# Side-chain changes in a minibinder against an Acinetobacter DUF2004 protein

The binder covers a mixed surface on its target, a DUF2004 domain-containing protein from Acinetobacter: a loop bearing hydrophobic and acidic residues, a helix with neighbouring tyrosines, and strands carrying more negative charge.

Target sequence: MNKELSARAVLQQAAINSTHPFHNAILEFIQHHLDEIETSYWQKYFHTAQPSLIQVVEKLEFKSNTLPDDELDIEEMTYYENHLDFSLPDEISQYVICVVFEEDSIIDVCMES

Starting binder, a helical design of 91 residues: SALVNLAIRNVTRLLRVMHHTGDVDVIERAAEVIKRYLRRYVEDRDVAERLIDLVDEYVDSGGDDDVLDEIMDVIAEHFGIPRRVLDRIKQ

The two are predicted to dock like this:
């Protein structure tokens, strides 16, 4: 199963449907960044000063969550494989949207630093 | 730096694991990983040692929420993370 593709699909569904259980996590992530980042960034990467939730979600970049030269046992690898991090383009922010799996099911979406 | 940011994110995730588990072995394992990341990736040695001491105190106290609050305050102050974002550790 491709967890990245599944995570991206859920983020897109959550972005377009205001009753989705993860909608508010996406809204909070975007509002936080609209408040902190200059409008020129949004114009450059999204061609608008006010991108929609789906516009932002479609441009999120998948980020590695493991540190180099770290040796992880099986339980640690499973933990990190179940936390998928997505960030805004160009490393503009330390914050990510994290999509959390339990086995093959997405159980949480949250903003993390 | 990007590596420091990643290390601190993984620290906060492991703190959340420690807060929500009742398993002493998981708490001790998570604390050892946290301390390894702090030693390896936190450049300010005074900050790293303060956080390591607090993590040891958190484990020794059996998960004292006041100690966790202090860890979160130190992280917020030195890594520029708003405390409201770190509050997810307890959620």
């Amino acid at each position: 199963m491709n967890k990245e593709l599944s995570a991206r699909a859920v983020l897109q569904q959550a972005a377009i449907n205001s009753t989705h259980p993860f909608h508010n996590a996406i809204l909070e992530f975007i509002q936080h960044h609209l408040d902190e980042i200059e409008t020129s960034y949004w114009q450059k990467y999204f061609h608008t000063a006010q991108p929609s939730l789906i516009q932002v979600v479609e441009k999120l970049e998948f980020k590695s969550n493991t540190l180099p030269d770290d040796e992880l046992d099986i339980e640690e690898m499973t933990y990190y494989e179940n936390h998928l991090d997505f960030s805004l383009p160009d490393e503009i922010s330390q914050y990510v949207i994290c999509v959390v799996f339990e086995e093959d099911s997405i159980i949480d979406v949250c903003m993390e630093s | 730096s990007a590596l420091v940011n990643l290390a601190i994110r993984n620290v906060t995730r492991l703190l959340r694991v420690m807060h929500h588990t009742g398993d002493v072995d998981v708490i001790e394992r998570a604390a050892e990983v946290i301390k390894r990341y702090l030693r390896r990736y936190v450049e300010d040695r005074d900050v790293a040692e303060r956080l390591i001491d607090l993590v040891d105190e958190y484990v020794d106290s059996g998960g004292d929420d006041d100690v966790l609050d202090e860890i979160m305050d130190v992280i917020a102050e030195h890594f520029g993370i708003p405390r409201r974002v770190l509050d997810r550790i307890k959620q």

All structures and shifts in binding described here come from computation, with no experiment to confirm them. Each variant mutates the binder and is compared with the reference, the best design so far.

## R84A

R84, in helix 5, has no steady contact with the target. Does trimming it to alanine matter?

Result: Predicted binding is essentially unchanged. Alanine makes no lasting contact either, which probably explains why. The starting design remains the reference.

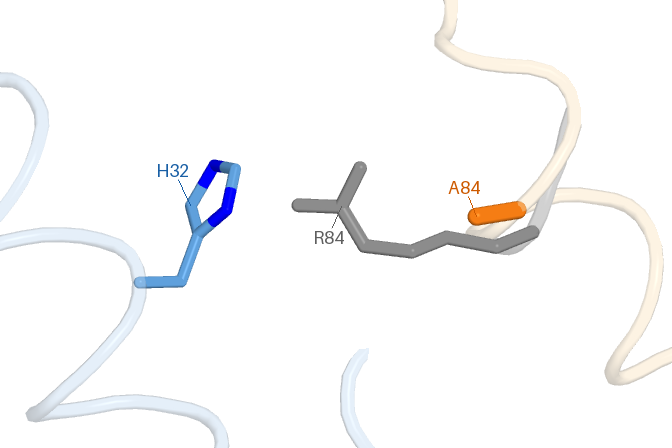
R84A is shown with the old side chain in gray, the new one in orange and target H32 in blue. The close-ups each come from a single predicted structure, whose polar contacts are dashed; a bond that most other predictions lack is treated as absent in the text.

## N10L

In helix 1, N10 hydrogen-bonds to the backbone of target N65 and rests against target Y80. What does leucine do here?

Result: The variant ranks better and becomes the reference. L10 gives up the hydrogen bond but touches target L67 as well as Y80, suggesting that this patch prefers a nonpolar partner. Binder R29 also gains contacts with target E71 and E76.

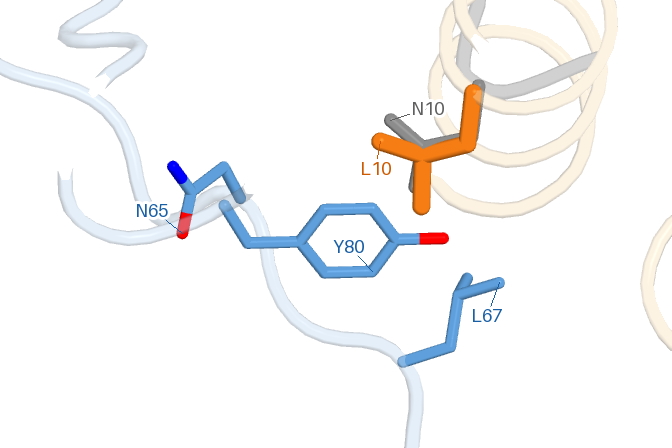
N10L is shown with target N65, L67 and Y80.

## L6K

L6, in helix 1, lies along target loop residues N65, T66 and L67. How does lysine fare there?

Result: Predicted binding is greatly reduced, and no reliable bound arrangement emerges. Lysine's charge may be costly to bury against the loop.

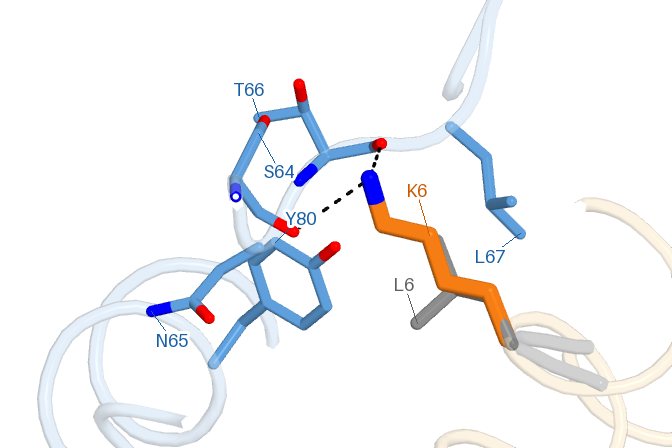
L6K appears with target N65, T66, L67 and Y80.

## Y37K

Y37, in helix 2, touches target L67 and D70 and hydrogen-bonds to target D70 and Y80. What happens with lysine?

Result: It ranks far worse, leaving the binder's position uncertain. A positive charge near D70 apparently cannot replace the ring and its hydroxyl.

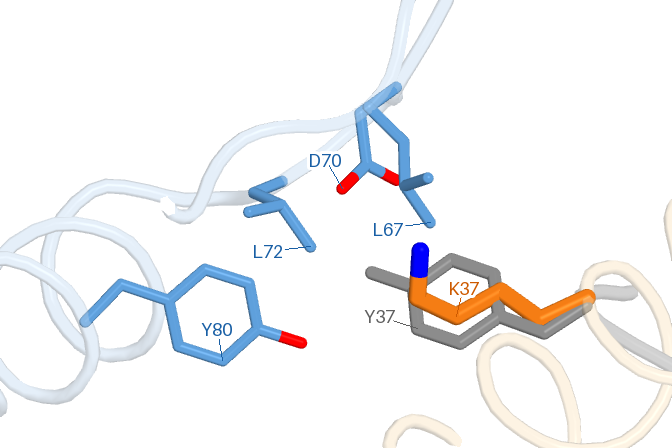
Y37K is overlaid on the reference pose, with target L67, D70 and Y80.

## V26L

V26, in helix 2, makes no consistent target contact. What follows from enlarging it to leucine?

Result: The mutation is expected to reduce affinity sharply, and the complex cannot be modelled reliably. Target contacts do not explain this; the binder's own packing may be disturbed.

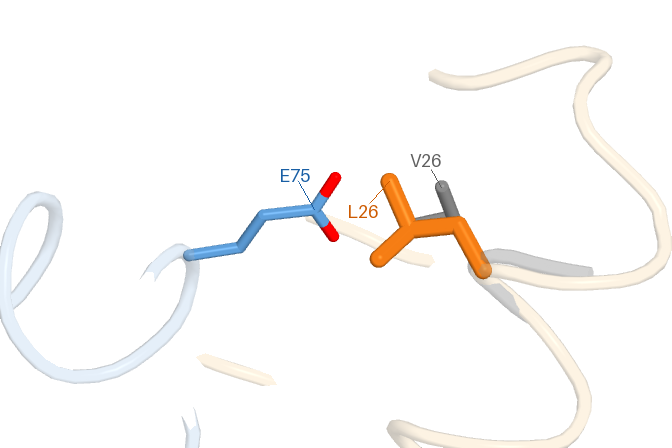
V26L is drawn with target E75.

## R13H

From helix 1, R13 forms salt bridges with target D85 and E112, touches target Y79 and H83, and hydrogen-bonds through its backbone to Y79. How does histidine compare?

Result: Histidine ranks far worse, with no dependable placement of the binder. Shorter and mostly neutral, it probably cannot bridge the acids.

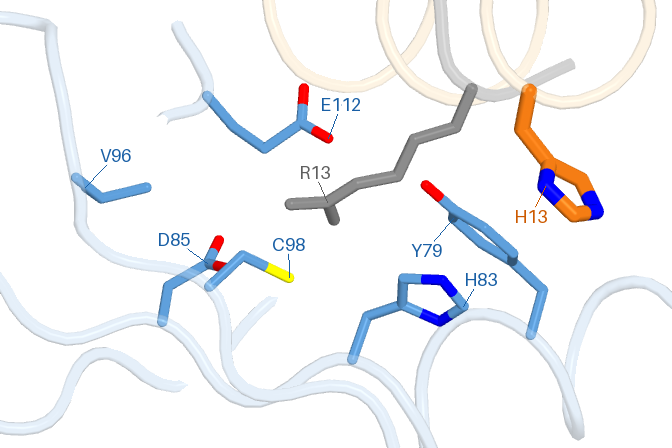
R13H appears with target Y79, H83, D85 and E112.

## L6F

What if L6, which meets target N65, T66 and L67, becomes aromatic phenylalanine?

Result: Predicted binding falls steeply, and the docking is unresolved. The ring may be too bulky, suggesting that hydrophobicity alone is insufficient here.

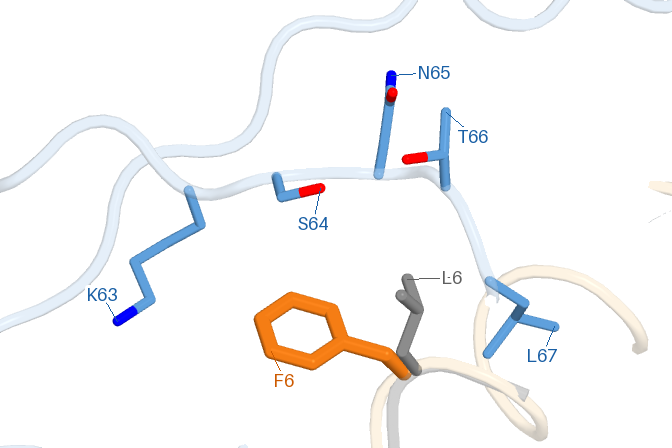
L6F is laid onto the reference pose, with target N65, T66 and L67.

## R9K

R9, in helix 1, pairs with target D85, hydrogen-bonds to the target backbone at Q94 and S113, and touches target V96 and S113. What does lysine, also positive, change?

Result: A large loss of affinity is expected, with no clear binding mode. Lysine's amine probably cannot reproduce the hydrogen-bond network of arginine's broad guanidinium group.

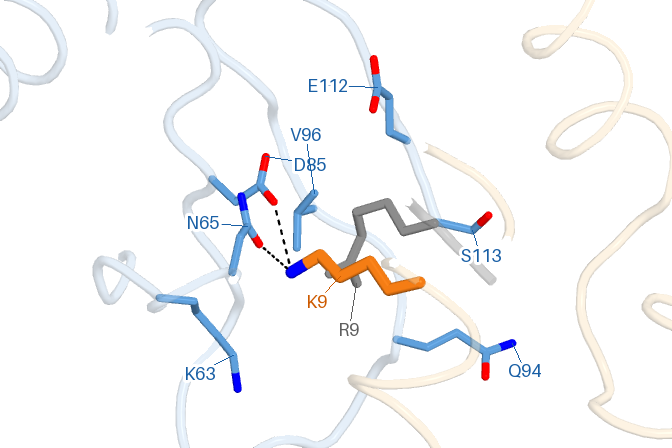
R9K is shown with target D85, Q94, V96 and S113.

## L3M

L3, early in helix 1, leans on target P68. How does flexible methionine perform?

Result: The variant ranks far worse. M3 still touches P68, and binder Y41 gains a hydrogen bond to target D69. However, binder A7 loses target L67, and binder R29 loses its hydrogen bond to target E71 and its packing against target E76. The cost may lie in these wider shifts.

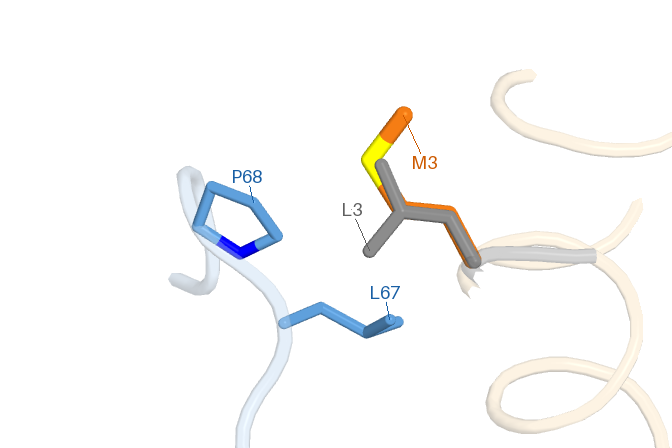
L3M appears with target L67 and P68.

## L6T

What happens when small, polar threonine replaces L6 against target N65, T66 and L67?

Result: Predicted binding is much reduced, without a trustworthy model of the complex. Threonine probably offers too little nonpolar surface and also favors helices less than leucine does.

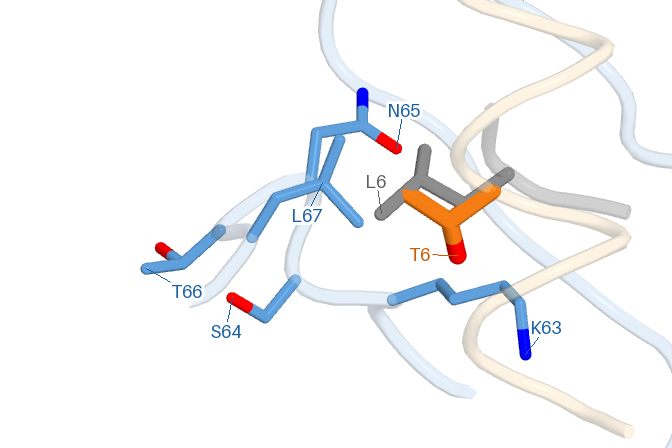
L6T is drawn with target N65, T66 and L67.

## Y37R

Y37 links target L67, D70 and Y80 through packing and hydrogen bonds. What is the effect of arginine?

Result: Arginine ranks far worse, and the binder's orientation is in doubt. As with lysine, charge seems a poor substitute for tyrosine's shape and hydroxyl.

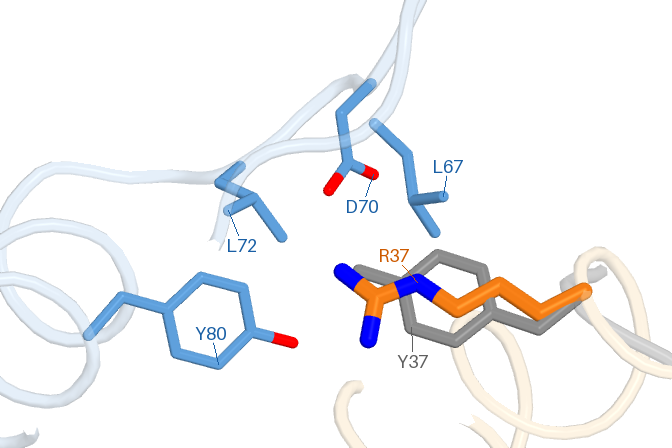
Y37R is superimposed on the reference pose, with target L67, D70 and Y80.

## R9F

Besides its polar bonds to target D85, Q94 and S113, R9 presses against target V96. How does phenylalanine suit this site?

Result: It is expected to reduce affinity greatly, and no convincing complex is found. The ring cannot supply arginine's salt bridge or hydrogen bonds, a likely cause.

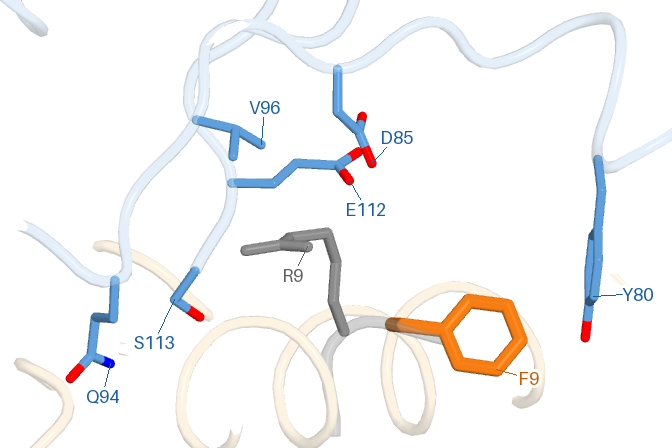
R9F is overlaid on the reference pose, with target D85, Q94, V96 and S113.

## R9M

What about unbranched, neutral methionine in place of R9, among target D85, Q94, V96 and S113?

Result: This also ranks far worse, with the interface undetermined. Together, the substitutions suggest that the site needs both arginine's charge and its hydrogen-bonding geometry.

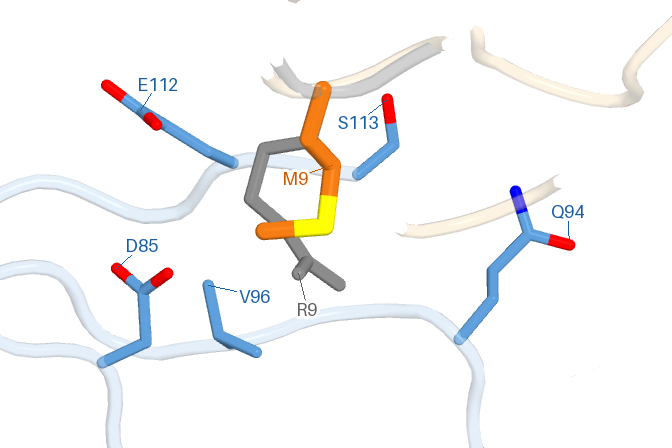
R9M is laid onto the reference pose, with target D85, Q94, V96 and S113.

## V17L

V17, in helix 1, sits against target Y79. What does the longer leucine do?

Result: Predicted binding drops sharply, and the binder cannot be placed with confidence. There may be little spare room beside the tyrosine.

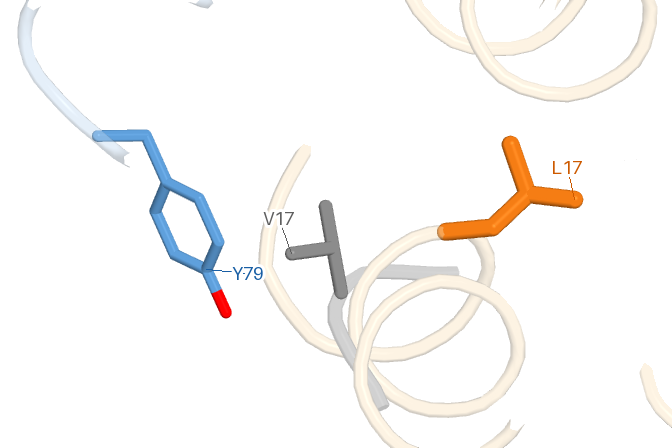
V17L is superimposed on the reference pose, with target Y79.

## R29K

R29, in helix 2, lies against target E76 in a salt bridge and hydrogen-bonds to the backbone of target E71. How does lysine compare?

Result: The variant ranks far worse and lacks a well-defined binding mode. Lysine keeps the charge but may be unable to engage acid and backbone together.

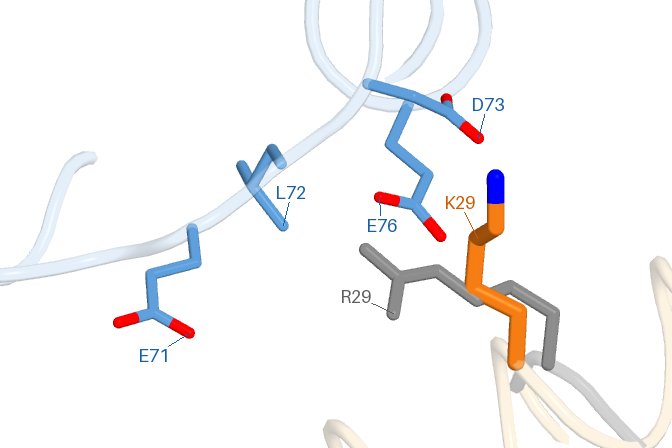
R29K is overlaid on the reference pose, with target E71, D73 and E76.

## Y41N

Y41, in helix 2, contacts target L67. What comes of changing it to asparagine?

Result: Much weaker binding is predicted, with no settled geometry. A short polar side chain probably cannot cover L67 as the ring does.

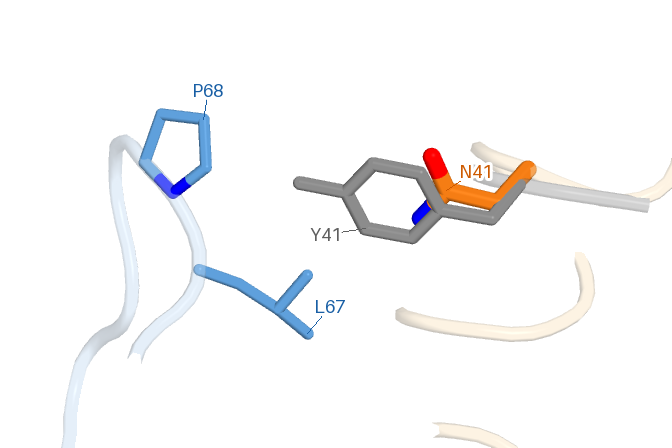
Y41N is laid onto the reference pose, with target L67 and P68.

## R36E

R36, in helix 2, forms a salt bridge with target D70. What happens when glutamate reverses its charge?

Result: Expected affinity is greatly reduced, and the bound position is unclear. Glutamate is probably repelled by the target's acidic loop.

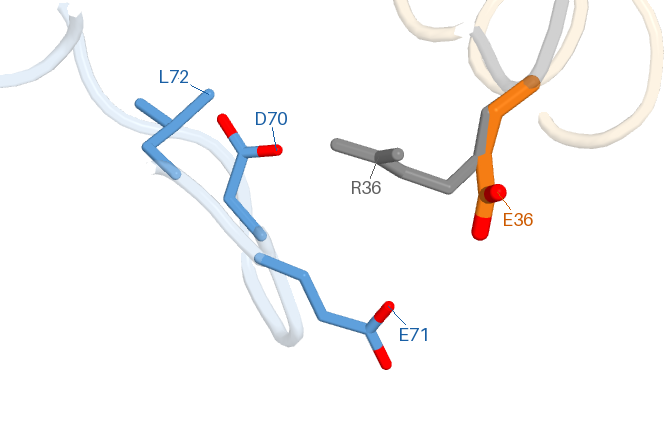
R36E is superimposed on the reference pose, with target D70, E71 and L72.

## P82L

P82, in the binder loop before helix 5, touches target Y95. How does leucine fare?

Result: Predicted binding is greatly improved, and N10L/P82L becomes the reference. L82 keeps the contact and adds a hydrogen bond from its backbone to Y95. Elsewhere, the backbone of binder F79 bonds to target Q94, while binder V85 and Y37 gain packing against target Y95 and Y80, respectively. Replacing proline frees a backbone NH and relaxes the loop, which may let it fit the target more closely.

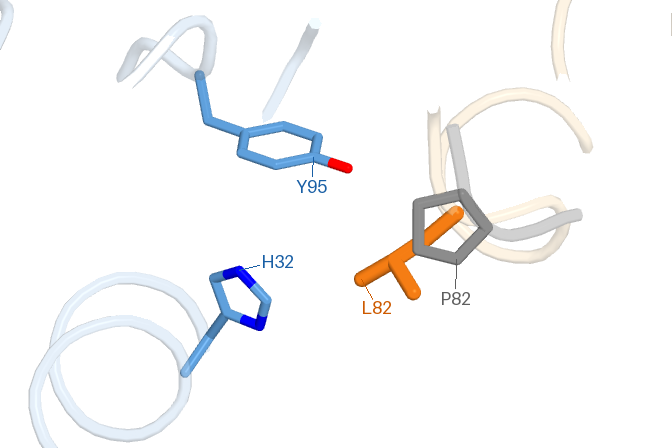
P82L is shown with target H32 and Y95.

## L6V

L6 still meets target N65, T66 and L67. What does valine, nonpolar but shorter, do?

Result: It ranks worse and is not kept. V6 retains N65 and L67 but misses T66, again suggesting that leucine's shape fits best. Binder A7 loses target L67, binder L10 loses target Y80, and binder R9 trades its salt bridge with target D85 for a hydrogen bond to N65. New contacts from binder L14 to target I74 and binder R16 to target E81 apparently do not compensate.

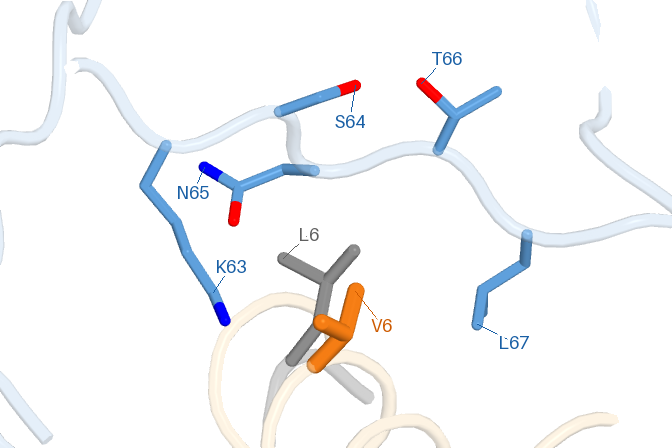
L6V appears with target N65, T66 and L67.

## What does this target want from a binder?

The best design overall is N10L/P82L, which ranks far better than the start and has a confidently predicted interface.

Final sequence: SALVNLAIRLVTRLLRVMHHTGDVDVIERAAEVIKRYLRRYVEDRDVAERLIDLVDEYVDSGGDDDVLDEIMDVIAEHFGILRRVLDRIKQ

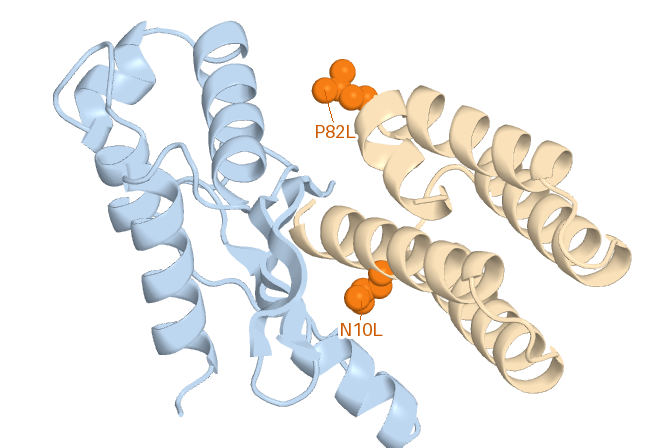
The final complex shows the target in pale blue, the binder in pale orange and the N10L/P82L side chains as orange spheres.

The predictions favor a closely fitted hydrophobic cluster around target L67, P68 and Y80: leucines at binder positions 3, 6 and 10, and tyrosines at 37 and 41, with Y37 also supplying hydrogen bonds. Compact valine at binder position 17 suits target Y79. At binder position 82, leucine is preferred to proline, engaging target Y95 through packing and a backbone hydrogen bond.

Facing the target's acids, the predictions favor arginine at binder positions 9, 13, 29 and 36. They argue against lysine as a stand-in at 9 or 29, negative charge at 36, and loss of the rings at 37 or 41. Even mild hydrophobic swaps at 3, 6, 17 and 26 are expected to reduce affinity.